Mutating a minibinder against a Bacillaceae signal peptidase

The target is an endoplasmic reticulum-type signal peptidase from Bacillaceae.

Target sequence: MEERSLPVSGIKYLLQKQGWVDLPSVGVSMYPLIQEGDICRFIPLGSEEVRKGEVVLFVSNQGQLIGHRYFDNFVENGVLYYVCKGDTNFSVDSPVKKSQLIGKLAYIKKEKFQLNSKDFIARLWGGIVLTFPSLPRGCKKYLDLRTRLRK

Starting binder sequence: NKEKPVDDSDLEFINSPLDSDKPLSKVFYQLAKGVINKYLDNPNLSKKDRKLFKRYEKRVDKKYKRSLQ

A model of the two together, with the target as the first chain:
């Protein structure tokens, strides 16, 4: 999830005021779990630690709003950094501080049904992606090939 | 006087769908209302800017109502 024109400060306001925000999904970085056109509901992080495998909403160092999977963390000079990656990406994102994390994925609204981030299937996929990052890239390659053959 | 209480990117986000012929989606309607309410909920917002965002709210609500038809 990324969008230059999205109103970052307005989204932060909505998260604070109403406790959730729905955002459109663009691109294929979280394929196949989150597909282009899905509507993703994000909620505030709260006091609980973010768990590895959850999808987080953060503001990048360039000011862009990104929804990617949280993989790992590290401490450098007393500062905790979070490492995230789009499921189909080769490279991790630049590490971010906790102040840059503004929410976490609660629901994915698809055309005919809703997928909760706590559902067994979503949690299982998250664990698989953490262990085998090449699988989402393989799924994306298949999608690209299928799209070409339908032309 | 030099302070910019209204962010130009917020104005562009609100105005872009208002200038379009395309229907306003529920998601973008709720985002636009969120931005507008961020400003209207600020007690220090100038009277001029408060009138501006009330006009935006009216226009956005009207466009969304038409988009439901």
């Amino acid at each position: 999830m990324e969008e230059r024109s999205l109103p970052v400060s307005g989204i932060k306001y909505l998260l604070q005021k109403q406790g959730w925000v729905d955002l459109p999904s663009v691109g294929v970085s979280m394929y196949p779990l989150i597909q282009e056109g899905d509507i993703c509901r994000f909620i505030p992080l709260g006091s609980e630690e973010v768990r590895k495998g959850e999808v987080v909403l953060f503001v990048s160092n360039q000011g862009q709003l990104i929804g990617h999977r949280y993989f790992d963390n590290f401490v450098e000079n007393g500062v905790l950094y979070y490492v995230c990656k789009g499921d189909t990406n080769f490279s991790v994102d630049s590490p971010v501080k906790k102040s840059q994390l503004i929410g976490k994925l609660a629901y994915i609204k698809k055309e005919k049904f809703q997928l909760n981030s706590k559902d067994f299937i979503a949690r299982l996929w998250g664990g698989i992606v953490l262990t085998f990052p090449s699988l989402p890239r393989g799924c994306k390659k298949y999608l690209d090939l299928r799209t070409r053959l339908r032309k | 006087n030099k302070e910019k209480p209204v962010d130009d990117s917020d104005l562009e986000f609100i105005n872009s769908p208002l200038d379009s012929d395309k229907p306003l989606s529920k998601v973008f309607y709720q985002l636009a209302k969120g931005v507008i309410n961020k400003y209207l909920d600020n007690p220090n917002l100038s009277k001029k800017d408060r009138k501006l965002f009330k006009r935006y709210e009216k226009r956005v609500d009207k466009k969304y109502k038409r988009s439901l038809q």

All structures and binding outcomes here are computed predictions, and none has been checked by experiment.

The G34Q mutant is predicted to bind less tightly than the template, meaning the best design so far, here the starting binder. Gly34, in the binder's second helix, only grazes the target's Tyr13 and Leu14. Glutamine lies against Leu14 and hydrogen-bonds to the backbone of the target's Asp22, but the binder docks differently. The longer side chain probably doesn't fit the original arrangement, so glycine stays.

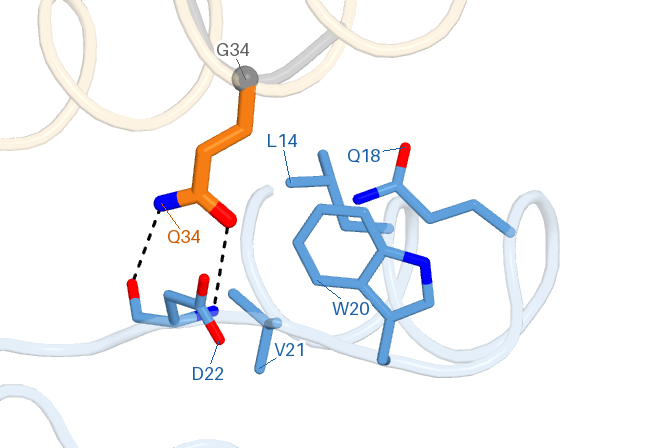
G34Q, with the old binder laid onto the new pose, showing the old residue in gray, the new one in orange and the target's Leu14, Gln18, Trp20, Val21 and Asp22 in blue. In every panel, a dashed line is a polar contact in that particular model; the discussion ignores those that don't recur across predictions.

According to the prediction, F28P makes the binder worse at holding the target. Phe28, also in the second helix, rests against the target's Pro24, and proline keeps no lasting contact. Losing the aromatic ring is a likely cause, and proline, with no backbone amide hydrogen, may also disturb the helix. The template is unchanged.

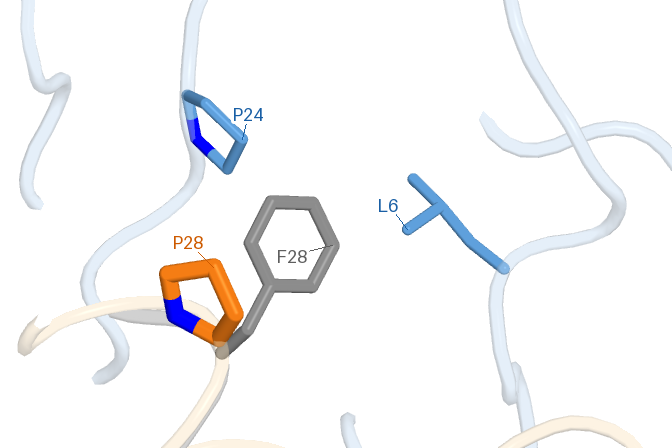
F28P beside the target's Leu6 and Pro24.

If we introduce A32S, we see tighter predicted binding. Neither alanine nor serine at this second-helix position makes a persistent contact with the target, so the contacts don't explain the gain. A32S is carried forward, and this mutant becomes the template.

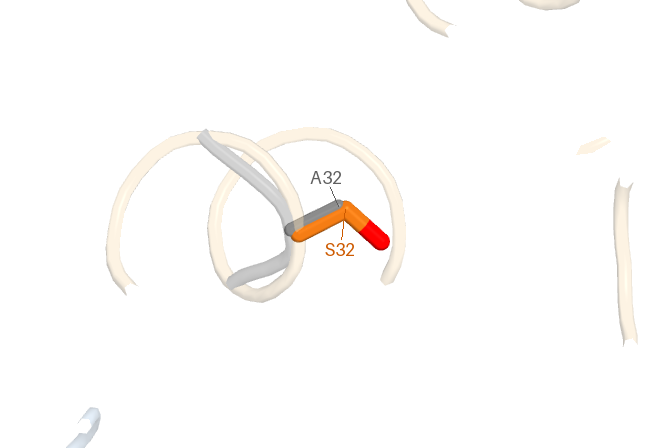
A32S, with no target residue close enough to be drawn.

Versus the template, the E57K mutant is probably an equally good binder. Position 57 lies in the binder's third helix, where neither glutamate nor lysine engages the target, which may be why reversing the charge matters so little. Glu57 is retained.

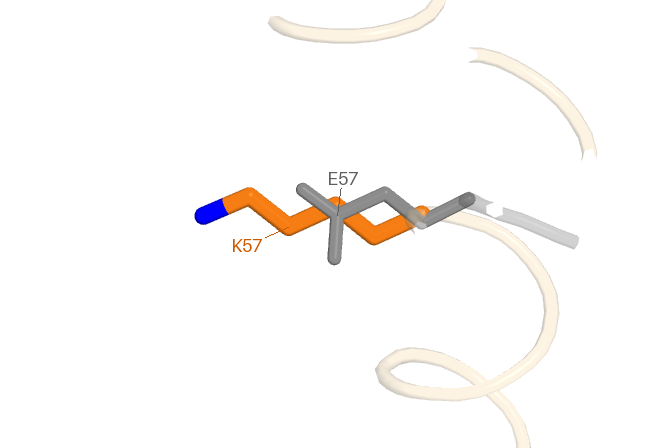
E57K, with no target residue near enough to show.

L31W greatly weakens binding in the prediction. The binder's Leu31 reaches from the second helix to the target's Ile11 and Leu23, a good hydrophobic match. With tryptophan, the binder can no longer be placed reliably. There are no new contacts to interpret, but a large, rigid indole plausibly overfills the space that leucine occupies. We keep leucine.

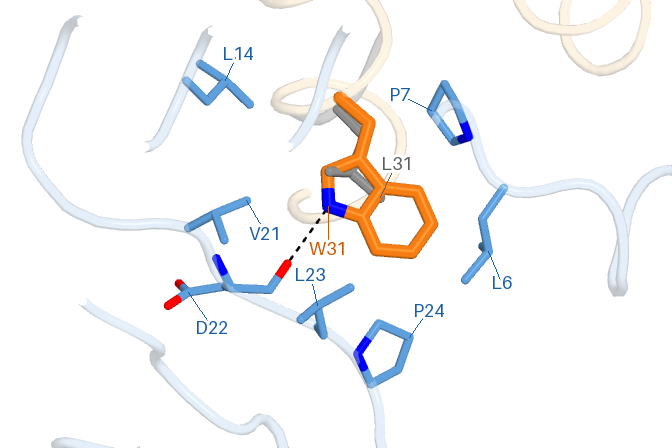
L31W among the target's Leu6, Pro7, Leu14, Val21, Asp22, Leu23 and Pro24.

The F28A mutant is expected to bind less tightly than the template. In the current template, Phe28 touches the target's Leu6 as well as Pro24. Alanine holds neither, and the binder's Leu31 also loses the target's Ile11. Since alanine suits a helix well, the missing ring is the simplest explanation for both this mutant and F28P. The mutation is dropped.

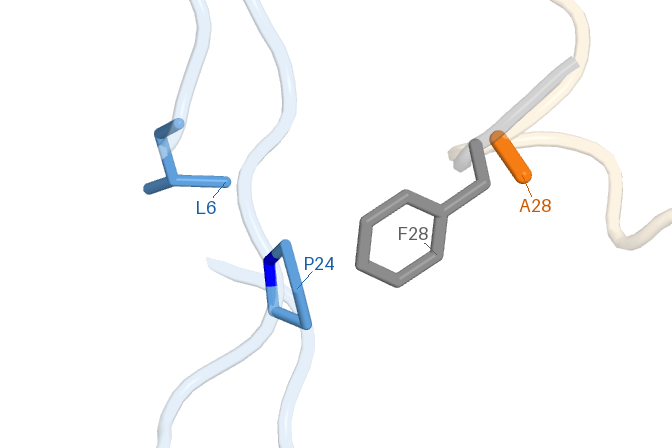
F28A with the target's Leu6 and Pro24.

By the prediction, F13E leaves the binder much worse at holding the target. Phe13, in the binder's first helix, sits against the target's Pro7, and aromatic faces pair well with proline rings. The glutamate mutant has no dependable docking arrangement. A charged side chain is presumably a poor substitute in this nonpolar contact, and Phe13 stays.

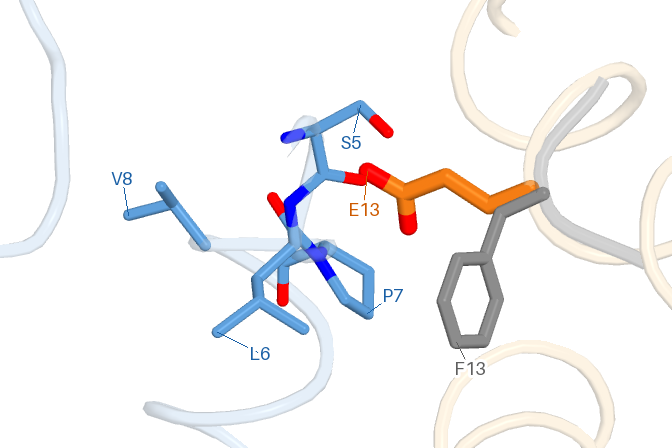
F13E laid onto the template's pose, near the target's Ser5, Leu6, Pro7 and Val8.

With L31A, we see far looser predicted binding. Leucine's contacts with the target's Ile11 and Leu23 give way to a complex whose geometry is uncertain. A methyl group is probably too short to span that patch. Taken with tryptophan, this suggests that the site accepts only a narrow range of sizes. The template stands.

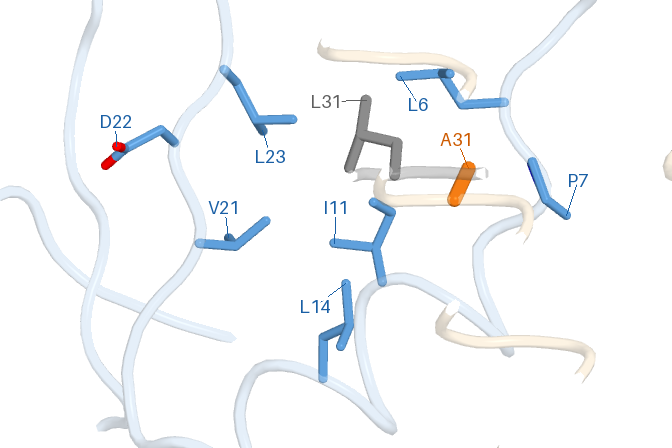
L31A surrounded by the target's Leu6, Pro7, Ile11, Leu14, Val21, Asp22 and Leu23.

Against the template, V27L is probably a much weaker binder. Val27, in the second helix, nestles against the target's Leu23, Pro24 and Ile39. Leucine keeps Leu23 and Pro24 but trades Ile39 for Asp22, while the binder's neighboring Phe28 comes off Pro24. The mutation looks conservative, yet a longer side chain that branches farther out seems enough to upset the local fit. Valine is kept.

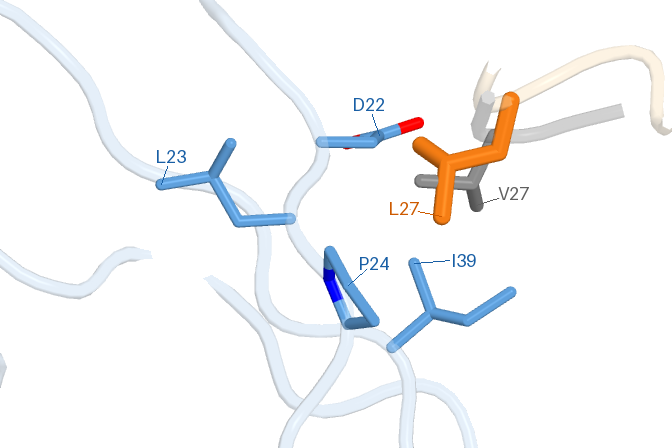
V27L against the target's Asp22, Leu23, Pro24 and Ile39.

G34A weakens the modelled binding. Where glycine only brushes the target's Tyr13 and Leu14, alanine presses against Gly10 and Leu14. Elsewhere, the binder's Leu31 picks up the target's Pro7, and its Asn37 picks up Tyr13. As with glutamine, added contact brings no benefit. My reading is that the helix needs to approach the target very closely here, and even a methyl group shifts it. Gly34 remains.

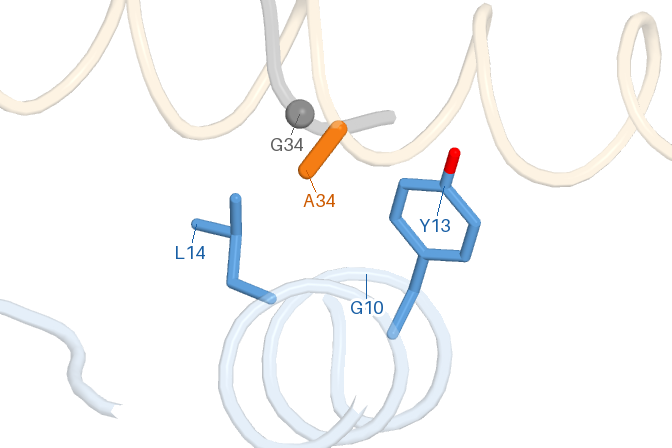
G34A facing the target's Gly10, Tyr13 and Leu14.

The L31M mutant is computed to bind far less tightly than the template. Methionine still reaches the target's Ile11, but it exchanges Leu23 for Leu6 and Pro7. It is hydrophobic and close to leucine in size, so those properties alone are evidently not enough. With tryptophan and alanine also faring badly, the likely requirement is leucine's branched shape, which meets Ile11 and Leu23 together. The mutation is set aside.

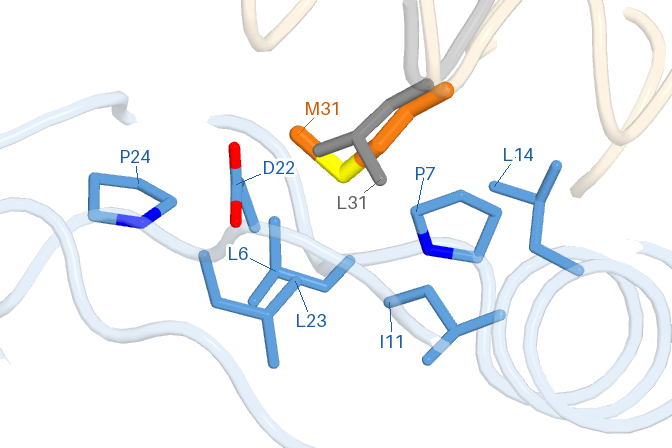
L31M amid the target's Leu6, Pro7, Ile11, Leu14, Asp22, Leu23 and Pro24.

According to the prediction, F28Y makes the binder no better or worse at holding the target. Tyrosine keeps the contact with the target's Pro24, though not the one with Leu6. Proline and alanine both lose Pro24 and do worse, so an aromatic ring on that residue appears to be what counts. With no clear gain, the template keeps Phe28.

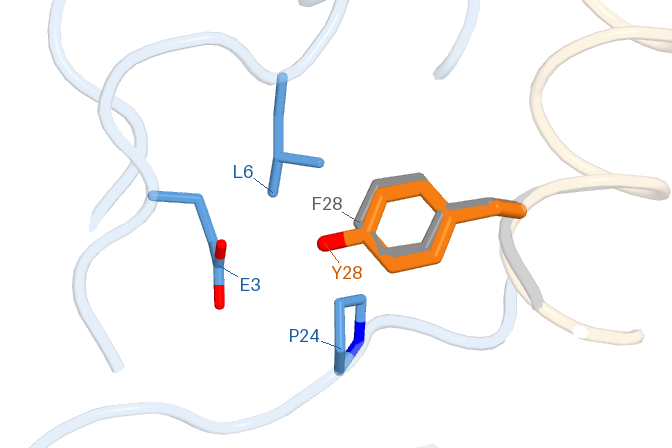
F28Y near the target's Glu3, Leu6 and Pro24.

If we introduce D10L, the predicted binding is much looser. Asp10, in the binder's first helix, makes only glancing contact with the target's Pro7 and Ser9, and the leucine mutant has no well-defined position on the target. Such light contacts don't account for so large a loss, though a polar group may be needed beside the serine hydroxyl. Aspartate stays.

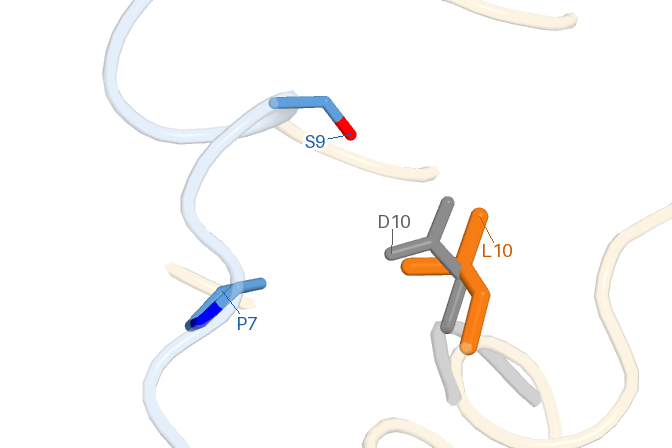
D10L laid onto the template's pose, beside the target's Pro7 and Ser9.

Compared with the template, D41Y is likely to be a much weaker binder. Asp41, in the second helix, lies against the target's Tyr13, hydrogen-bonds to it and forms a salt bridge with the target's Lys17. The new tyrosine merely skims Tyr13 and makes neither polar interaction. A short carboxylate seems well suited to this pair of donors, and a bulky neutral ring offers little in return. We keep Asp41.

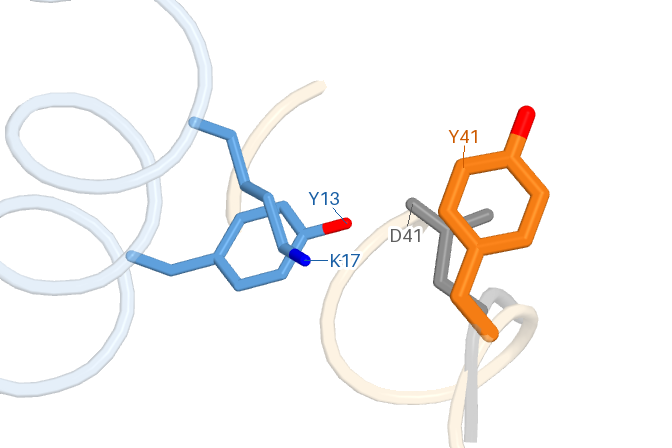
D41Y with the target's Tyr13 and Lys17.

F13K sharply weakens the predicted binding. Lysine keeps phenylalanine's contact with the target's Pro7, extends along Ser5 and Leu6, and hydrogen-bonds to Ser5. The binder's Asp10 also gains a hydrogen bond to the target's Ser9, and its Leu31 reaches Pro7. These additions don't explain the loss, but both charges have now done badly here, which points to a need for the nonpolar ring. The template is unchanged.

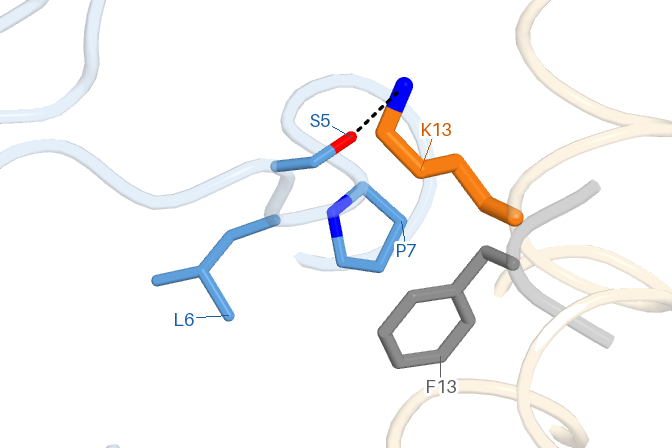
F13K alongside the target's Ser5, Leu6 and Pro7.

The V27K mutant is predicted to bind far less tightly than the template. Valine fits against the target's Leu23, Pro24 and Ile39, whereas with lysine no trustworthy complex emerges. Like leucine, lysine is probably too long for the site, and it also brings a charge to a largely hydrophobic surface. Val27 is retained.

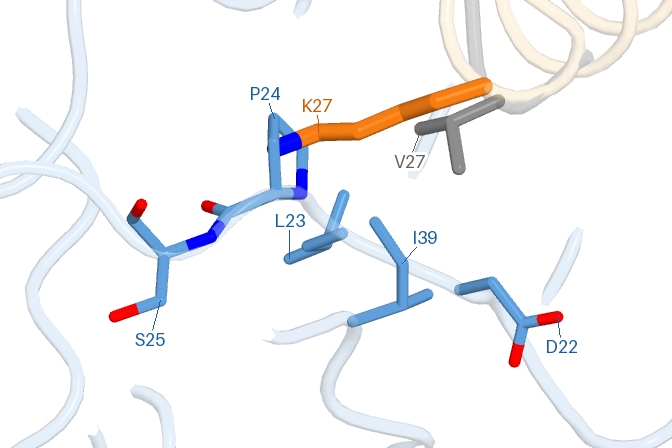
V27K laid onto the template's pose, near the target's Asp22, Leu23, Pro24, Ser25 and Ile39.

According to the prediction, K38Y makes the binder much better at holding the target. Lys38, in the second helix, lies across the target's Ser9 and Tyr13 and hydrogen-bonds to Ser9. Tyrosine covers the same residues without that bond. Meanwhile, the binder's Asp10 gains a hydrogen bond to Ser9, and its Asn37 settles against Tyr13. A broad, rigid ring may fit this face of the target's helix better than a flexible lysine, while freeing Ser9 for another partner. K38Y is carried forward.

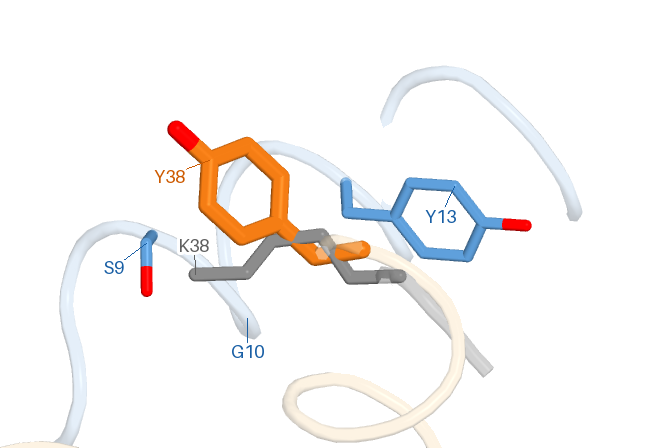
K38Y against the target's Ser9, Gly10 and Tyr13.

The best design overall is A32S/K38Y. It is predicted to bind far better than the starting binder, and its interface is modelled with confidence.

Final binder sequence: NKEKPVDDSDLEFINSPLDSDKPLSKVFYQLSKGVINYYLDNPNLSKKDRKLFKRYEKRVDKKYKRSLQ

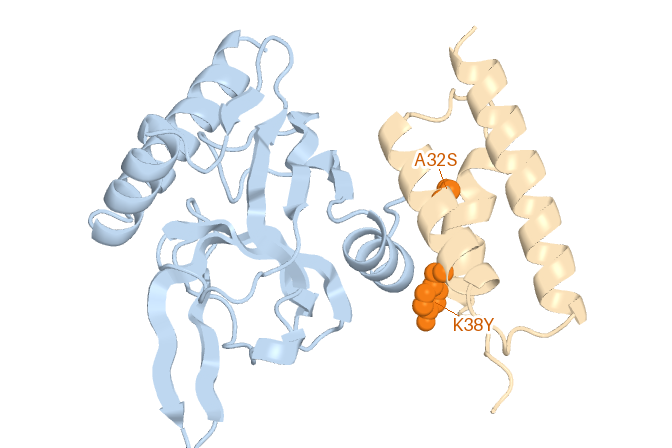
The final complex, with the target in pale blue, the binder in pale orange and the side chains changed by A32S/K38Y as orange spheres.

For this target, the predictions favor a closely fitted hydrophobic center on the binder's second helix. Position 31 wants leucine against the target's Ile11 and Leu23, and position 27 wants a compact valine near Ile39. Position 28 needs an aromatic ring on the target's Pro24, either phenylalanine or tyrosine, and position 34 does best as glycine. From the first helix, Phe13 supplies a nonpolar ring for the target's Pro7. The binder's Val35 also touches Pro7, but it is untested.

Along the target's helix bearing Ser9, Tyr13 and Lys17, the predictions favor tyrosine at binder position 38, flanked by aspartates: Asp10 for Ser9, and Asp41 for Tyr13 and, in some models, Lys17. Serine is preferred to alanine at 32 for reasons the contacts don't reveal, and the charge at 57 seems to matter little.

The changes to avoid, on these predictions, are charges at binder positions 13 and 27, loss of the ring at 28, added bulk at 27 or 34, and large hydrophobic groups in place of those aspartates. Even similar-looking hydrophobic swaps at 27 and 31 are costly, and a mutant that adds contacts is not necessarily predicted to bind better.